User: What surface does this antibody Fv cover on its target, the pentacotripeptide-repeat region of a PRORP domain-containing protein from cassava (Manihot esculenta)?

Target: MEESQLKPDLVTYSILINGMCKAGKINDAKELFSSLFENGLQPDVYVYSTIMKGLCQQGLMDEAYKVFKDMEKVGCLPNNCCYNIIIQGFLKHEDLPKASELIIEMVDKGFSADAATTELVVHLSLNNDLILRLLKVLARI

Starting design: VH: EVQLQQSGAELVKPGASVKLSCTASGFTFTSKPIHWVKQRPEQGLEWIGRINPKGGYTKYDPKFQGKATITADTSSNTAYLQLSSLTSEDTAVYYCARLSSGYYWGQGTTLTVSS VL: DIVLTQSQKFMSTSVGDRVSVTCKASQNLFFFLAWYQQKPGQSPKALIYSADSRHSGVPDRFTGSGSGTDFTLTISNVQSEDLAEYFCQQLSQYPFTFGGGTKLEIK

Predicted starting complex, target first:
């Protein structure tokens, strides 16, 4: 029996969605994400993380946060990577109240800031008046 | 130098809508949120909401949801505050502001709602 | 919503004096508090950010202090041009509420 042509699987969708996000083709990425459900697949944490990151990069923070909340609803629990992606998105958009809320939530669940999140906080601290706000929040955690 | 130039005074009738503008210069418009603040003599300063011009991400005080709509046009470096179904309670001075990396306020726009 | 209370609405002082304007929050703000000066007919001018950090160009006679729920703006060596209203604003939680203001009169 020769190997049949491969059905699209989650790995294939993840690669394609990531490629579209990196190319700045966020609408194409969202269309691929939707077609995953039409083909009877459920996204894993990697697919969710990928589309969230793409949405954040395009400034679509409401959509990114909805994806983050929706994955909890369907039982695909956000991991450390998911928290760091969404926190970085809110930090880059200077939504300090939301970023602080999510940092506290992340720590309460036993997760922590990754190197990219830490670098971003340091960078913001060195280059604008957010330094005391961010450092004071992180010092409490 | 950072500047926020606001549109001129408005005199409007109750029930109408108005759209106030705030044009930014001296910084990358898409890199900073623009905030809107209402000021009345007896009520003081009230924060209305903010927008990130890239992507149009907004946050509002719940008291202004349904009343205020904040938008931005990145091609003209302009943020807008639209106020609907105007009443005498909407008579105020409205400011736009940048509240990070230095705090900068526009000169204010006076809105008068009068029959 | 976080309530900011400036208990004194009016203060009177003389040139050369030292005055303190207080702002009390209904919840812990950590350091997310700003102070503004507003003169009649003008937009607010930022004096202090992050409770105790002076904006560029603000005279060193303006000093912010406090954290948590109790904050103070101190004006040393008051000058005649300091005739204004002073407001605090919290930037800890949406909505970003303001204090009711304190009007400083100079004799």
């Amino acid at each position: 029996m020769e190997e049949s042509q491969l059905k699209p699987d989650l790995v294939t969708y993840s690669i394609l969605i990531n490629g579209m996000c990196k190319a700045g083709k966020i609408n194409d990425a969202k269309e691929l994400f939707s077609s995953l459900f039409e083909n009877g697949l459920q996204p894993d944490v990697y697919v969710y993380s990928t589309i969230m990151k793409g949405l954040c990069q395009q400034g679509l923070m409401d959509e990114a946060y909805k994806v983050f909340k929706d994955m909890e609803k369907v039982g695909c629990l956000p991991n450390n990577c998911c928290y760091n992606i969404i926190i970085q998105g809110f930090l880059k958009h200077e939504d300090l109240p939301k970023a602080s809320e999510l940092i506290i939530e992340m720590v309460d669940k036993g997760f922590s800031a990754d190197a990219a999140t830490t670098e971003l906080v340091v960078h913001l601290s060195l280059n604008n008046d957010l330094i005391l706000r961010l450092l004071k929040v992180l010092a409490r955690i | 130098e950072v500047q926020l130039q606001q549109s001129g005074a408005e005199l409007v009738k109750p029930g109408a809508s108005v759209k106030l503008s705030c044009t930014a210069s001296g910084f990358t418009f898409t890199s900073k949120p623009i905030h809107w603040v209402k000021q009345r003599p007896e009520q003081g300063l009230e924060w209305i909401g903010r927008i990130n011009p890239k992507g149009g991400y907004t946050k509002y005080d719940p008291k202004f949801q349904g009343k205020a709509t904040i938008t931005a046009d990145t091609s003209s470096n302009t943020a807008y505050l639209q106020l609907s179904s105007l009443t005498s309670e909407d008579t105020a001075v409205y400011y736009c502001a940048r509240l990070s990396s230095g705090y900068y306020w526009g000169q204010g726009t006076t809105l008068t709602v009068s029959s | 919503d976080i309530v900011l209370t400036q208990s004194q609405k009016f203060m009177s002082t003389s040139v050369g004096d030292r005055v303190s304007v207080t702002c009390k929050a209904s919840q812990n703000l950590f350091f997310f508090l700003a102070w503004y000066q507003q003169k009649p007919g003008q937009s607010p001018k930022a004096l202090i950010y992050s409770a105790d950090s002076r904006h560029s160009g603000v005279p060193d006679r303006f000093t912010g202090s406090g954290s948590g729920t109790d904050f103070t703006l101190t004006i040393s060596n008051v000058q005649s041009e300091d005739l204004a209203e002073y407001f605090c604003q919290q930037l800890s939680q949406y909505p970003f509420t303001f204090g009711g203001g304190t009007k400083l009169e100079i004799k």

Expert: It covers several helices and their connecting loops. The heavy chain meets target Met61, Asp62, Phe90, His93 through Asp95, and Asp129. The light chain reaches Asp95, Pro97 and residues from Asp129 to Arg140. Numbering is sequential along each chain. All structures and effects here come from computation, with no experimental measurement.

User: Heavy Lys32 forms a salt bridge with target Glu94, and light Phe30 rests against Arg140. What do heavy K32N and light F30W do?

Expert: Computed binding goes down sharply against the starting design, which remains the reference. No reliable pose emerges. Neutral asparagine cannot form the salt bridge, but the bulkier tryptophan could also be responsible.

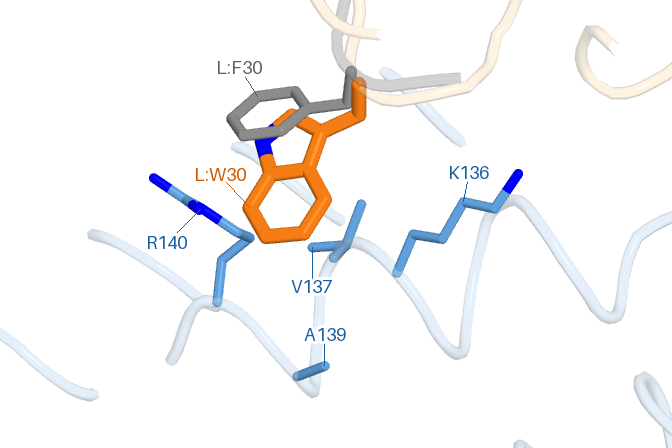
Light F30W near target Lys136, Val137 and Arg140, with the old side chain gray, the new one orange and target residues blue. These views use one predicted model apiece and draw its polar contacts as dashes; only those that persist from model to model count as bonds in the text.

User: What about light F30L with light Y94M? Phe30 contacts target Arg140, while Tyr94 hydrogen-bonds to Asp95 and lies against it and Pro97.

Expert: This variant is predicted to bind far worse, and its placement is uncertain. Both swaps remove aromatic rings, and methionine lacks the hydroxyl that suits Asp95, so several losses may add up.

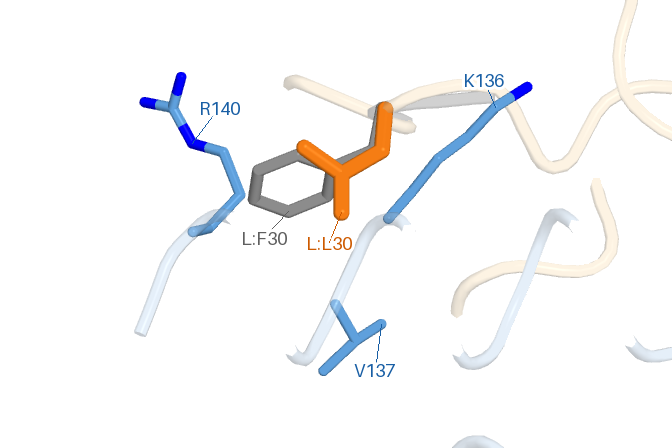
Light F30L beside target Lys136, Val137 and Arg140.

User: Heavy Pro33 sits against target Glu94, and light Phe30 against Arg140. How do heavy P33A and light F30Q fare?

Expert: The pair is predicted to strengthen binding and becomes the reference. The pose shifts, Ala33 makes a backbone hydrogen bond to Glu94, and Gln30 has no stable contact. Unlike proline, alanine has a backbone NH to donate, which plausibly helps, though neither swap is tested alone.

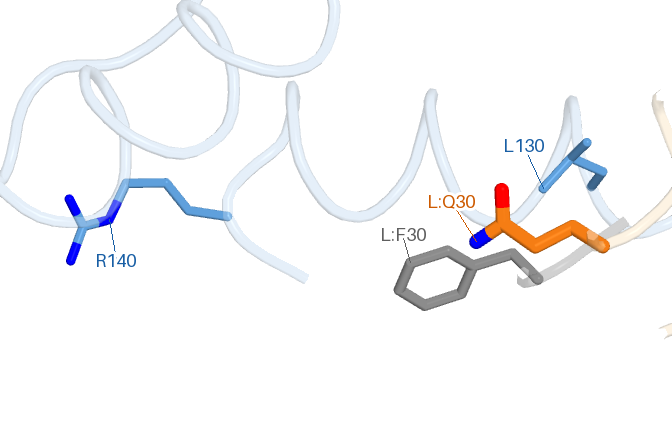
Light F30Q with target Leu130 and Arg140.

User: Heavy Gly55 grazes target Gln58, Gly59 and Leu60, and light Phe96 leans on Pro97. What happens with heavy G55Y and light F96N?

Expert: They are expected to reduce affinity greatly, with no dependable pose. Tyrosine may crowd a turn that suits glycine, while asparagine gives up a nonpolar surface well matched to proline.

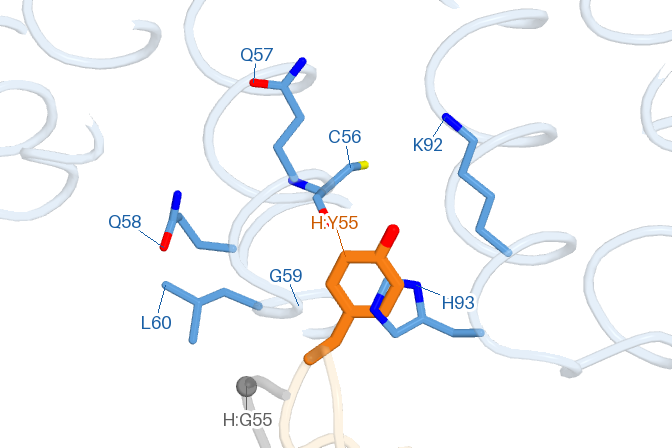
Heavy G55Y near target Gln58, Gly59 and Leu60.

User: And heavy K32D with heavy G55S? Lys32 pairs with target Glu94, and Gly55 skims Gln58 through Leu60.

Expert: The variant badly underperforms in silico, and the model cannot place it with confidence. Aspartate would put a negative charge near Glu94, probably turning attraction into repulsion. Even a small serine might also disturb the glycine turn.

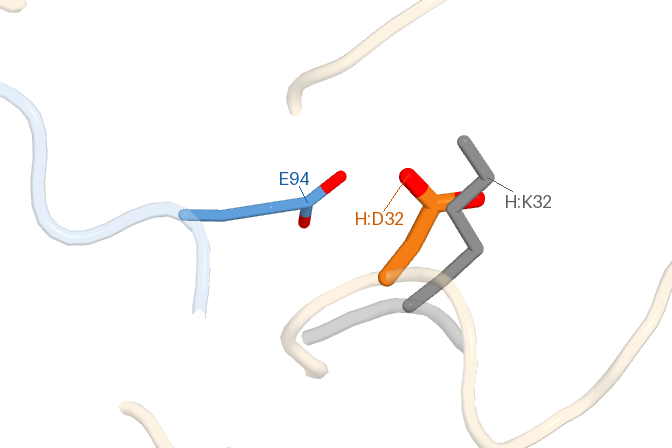
Heavy K32D with target Glu94.

User: Heavy Ser100 hydrogen-bonds to target Glu94, and light Ser50 now only brushes Leu126 and Asn128. What do heavy S100W and light S50W give?

Expert: Computed binding goes down steeply, and the pose moves. Heavy Trp100 hydrogen-bonds to the Glu94 backbone and presses against Glu94 and Leu96. Light Trp50 meets Leu96, Leu130 and Leu134, with a backbone hydrogen bond to Arg133. Heavy Ser101 and light Tyr49 gain hydrogen bonds to Glu94 and Asn127, respectively. These contacts do not explain the loss; perhaps the large rings force a poorer overall fit.

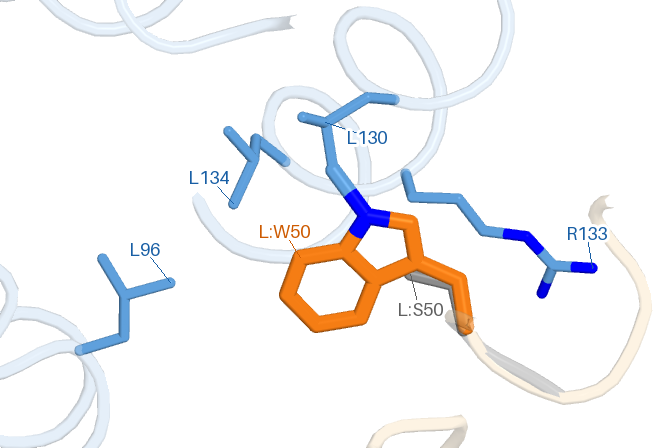
Light S50W among target Leu96, Leu130, Arg133 and Leu134.

User: How about heavy G55K and light F32L? Gly55 lies at the edge of target Gln58 through Leu60, and Phe32 now rests on Leu130.

Expert: Together they are predicted to weaken binding severely, leaving the pose unresolved. Lysine may suit the turn less well than glycine, and leucine could cover Leu130 less well than a ring.

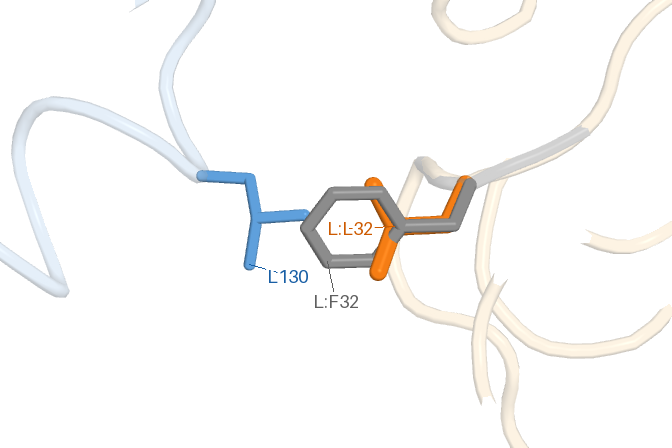
Light F32L with target Leu130.

User: Heavy Tyr57 lies against target Met61, Asp62, Phe90 and Asp95. It hydrogen-bonds to Asp95, as does light Tyr94, which also touches Pro97. What follows from heavy Y57N and light Y94V?

Expert: The variant is predicted to bind much worse, without a trustworthy pose. Asparagine is shorter than tyrosine and valine has no hydroxyl, so Asp95 probably loses both partners, along with the packing their rings supply.

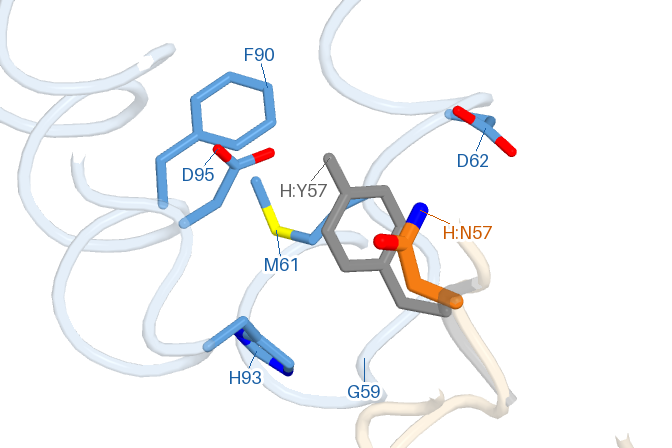
Heavy Y57N near target Met61, Asp62, Phe90 and Asp95.

User: Heavy Lys32 pairs with target Glu94, and heavy Tyr57 spans Met61, Asp62, Phe90 and Asp95. What is the effect of heavy K32H and heavy Y57K?

Expert: Computed binding goes down a long way, and no clear arrangement is found. Histidine is mostly neutral, making it an unlikely stand-in for lysine. Lys57 might attract the aspartates, but offers no flat face to Met61 and Phe90.

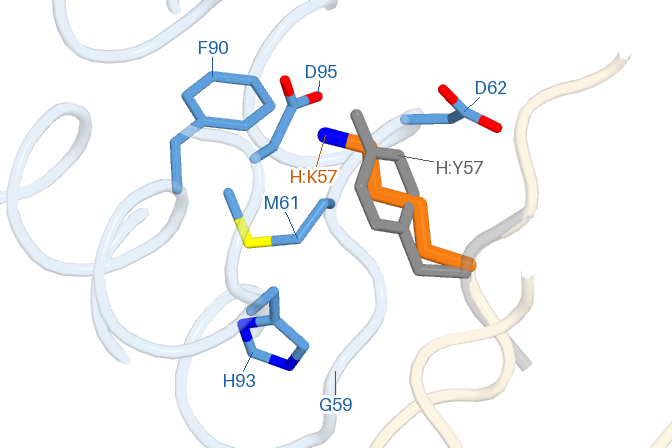
Heavy Y57K near target Met61, Asp62, Phe90 and Asp95.

User: What about heavy Y57R with light Y94I? Both tyrosines hydrogen-bond to target Asp95, with Tyr57 covering Met61 and Phe90 and Tyr94 touching Pro97.

Expert: This pair is expected to reduce affinity markedly, and its pose is in doubt. Isoleucine cannot hydrogen-bond through its side chain, and arginine's charge may be poor compensation for a ring. The site seems to favor packing and hydrogen bonding together.

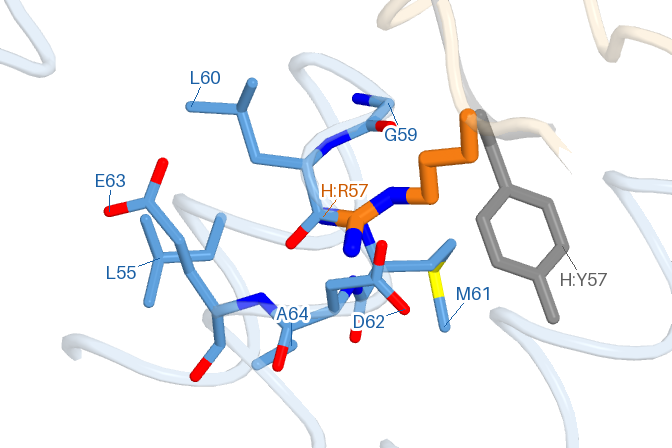
Heavy Y57R near target Leu60, Met61 and Asp62.

User: Heavy Asn52 touches target His93 and hydrogen-bonds to its backbone, while light Phe31 now has no consistent contact. How do heavy N52H and light F31N compare?

Expert: This variant outperforms the reference in silico and replaces it. His52 lies against His93 without the hydrogen bond, and Asn31 lightly touches Asp129 and Leu130. Ring packing may help, as may exchanging an idle hydrophobic group for a polar one, but the contributions cannot be separated.

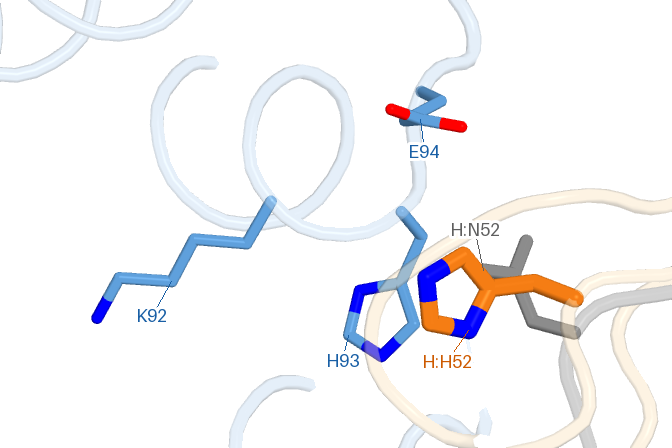
Heavy N52H beside target Lys92, His93 and Glu94.

User: Heavy Ser31 just reaches target Glu94, the salt-bridge partner of heavy Lys32. What do heavy S31N and heavy K32V do?

Expert: They are predicted to weaken binding substantially, with no settled pose. Valine removes the positive charge, as every replacement of Lys32 so far largely does. That is a plausible common cause, although a second swap always accompanies it.

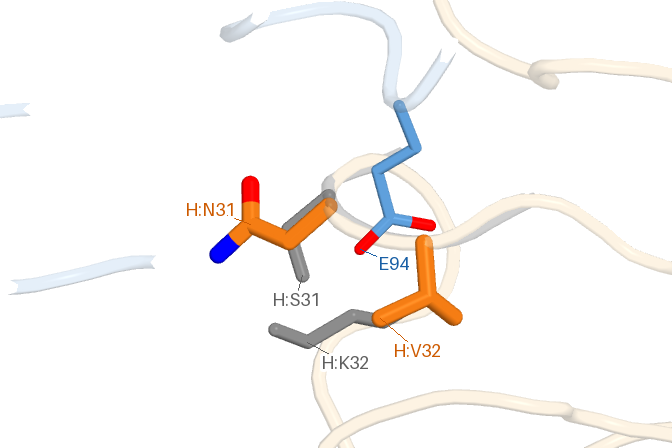
Heavy S31N and K32V with target Glu94.

User: Heavy Lys54 grazes target Gln57, Gly59 and His93, and light Phe32 now lies on Ile131. What comes of heavy K54N and light F32A?

Expert: The variant underperforms heavily in silico and cannot be positioned reliably. Alanine probably leaves Ile131 uncovered, while asparagine loses lysine's reach and charge. Either could matter.

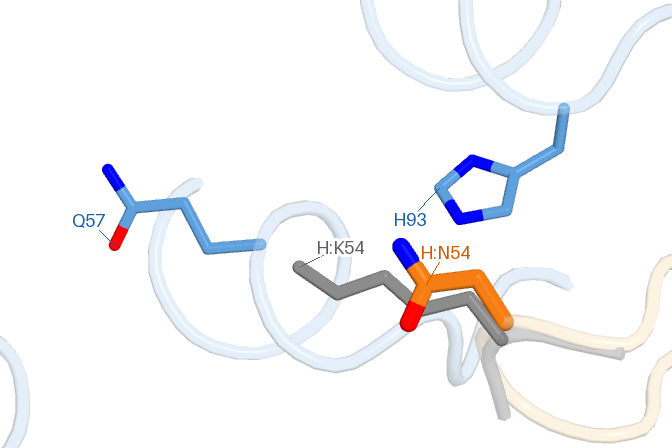
Heavy K54N near target Gln57 and His93.

User: And light F32A with light S92W? Phe32 contacts target Ile131, and Ser92 has only a faint contact with Pro97.

Expert: Computed binding goes up, making this the reference. Ala32 has no lasting contact, but Trp92 settles against Ile131 and Arg133. Its broad ring suits both a branched hydrocarbon and arginine's long side chain, and appears to take over from Phe32. Since F32A appears in both this variant and the previous one, its partner swap matters: Trp92 may compensate, Asn54 may do harm, or both.

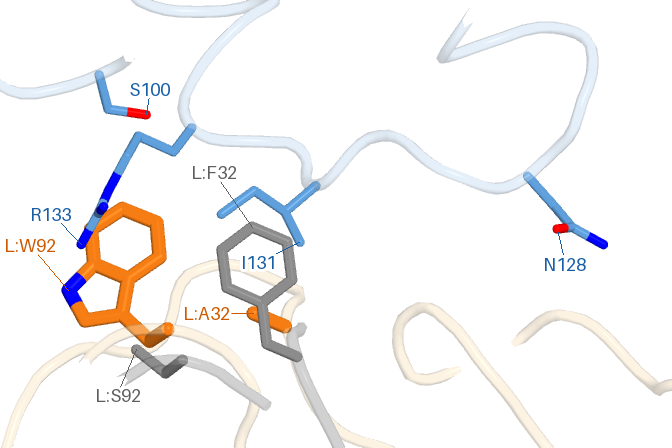
Light S92W and F32A with target Asn128, Ile131 and Arg133.

User: Heavy Lys54 brushes target Gln57 through Gly59 and His93, and heavy Gly55 skims Gln58 through Leu60. What about heavy K54I and heavy G55P?

Expert: The pair is predicted to bind far worse, and no convincing pose results. Branched isoleucine and rigid proline may distort the turn, so even residues with little contact could matter through loop shape.

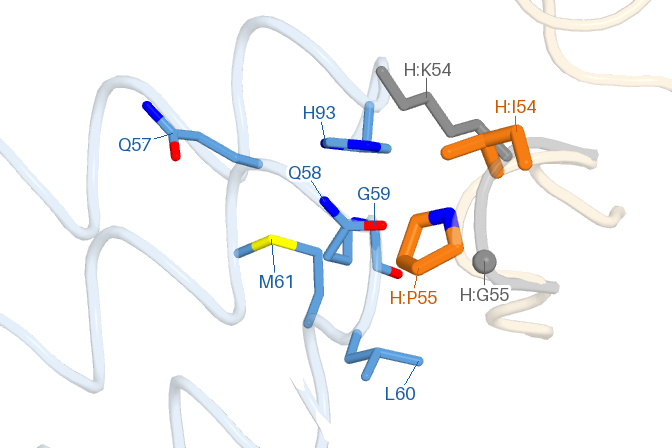
Heavy K54I and G55P near target Gln57 through Met61 and His93.

User: Which design comes out best overall?

Expert: The one carrying heavy P33A and N52H with light F30Q, F31N, F32A and S92W. It is predicted to bind far better than the start, with a confidently modelled interface.

Final design: VH: EVQLQQSGAELVKPGASVKLSCTASGFTFTSKAIHWVKQRPEQGLEWIGRIHPKGGYTKYDPKFQGKATITADTSSNTAYLQLSSLTSEDTAVYYCARLSSGYYWGQGTTLTVSS VL: DIVLTQSQKFMSTSVGDRVSVTCKASQNLQNALAWYQQKPGQSPKALIYSADSRHSGVPDRFTGSGSGTDFTLTISNVQSEDLAEYFCQQLWQYPFTFGGGTKLEIK

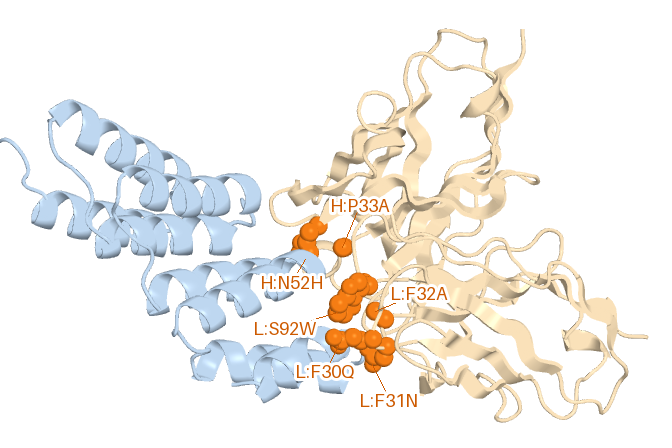
The whole final complex, with the target pale blue, the binder pale orange and side chains that differ from the start as orange spheres.

User: What does this target want from a binder?

Expert: The predictions favor hydrogen-bond donors around target His93, Glu94 and Asp95, supported by aromatic packing. Heavy Arg50 bonds to the His93 and Glu94 backbones, heavy Ser100 and the Ala33 backbone bond to Glu94, and heavy His52 rests on His93. Tyrosines suit heavy 57 and light 94, where both bond to Asp95. The first also covers Met61 and Phe90, and the second shares Pro97 with light Phe96.

Further along the target, heavy Ser101 bonds to Asp129 and light Tyr49 meets Asn128. A large ring at light 92 covers Ile131 and Arg133, alongside a small residue at light 32. Polar amides suit light 30 and 31, which in the final model bond to the backbones of Arg133 and Leu132, respectively.

The predictions argue against removing the two Asp95-binding tyrosines, altering heavy Lys54 or Gly55, or placing tryptophans at both heavy 100 and light 50. They also favor keeping heavy Lys32, although its salt bridge is not among the final contacts. Because all swaps come in pairs, each single-position preference remains an inference.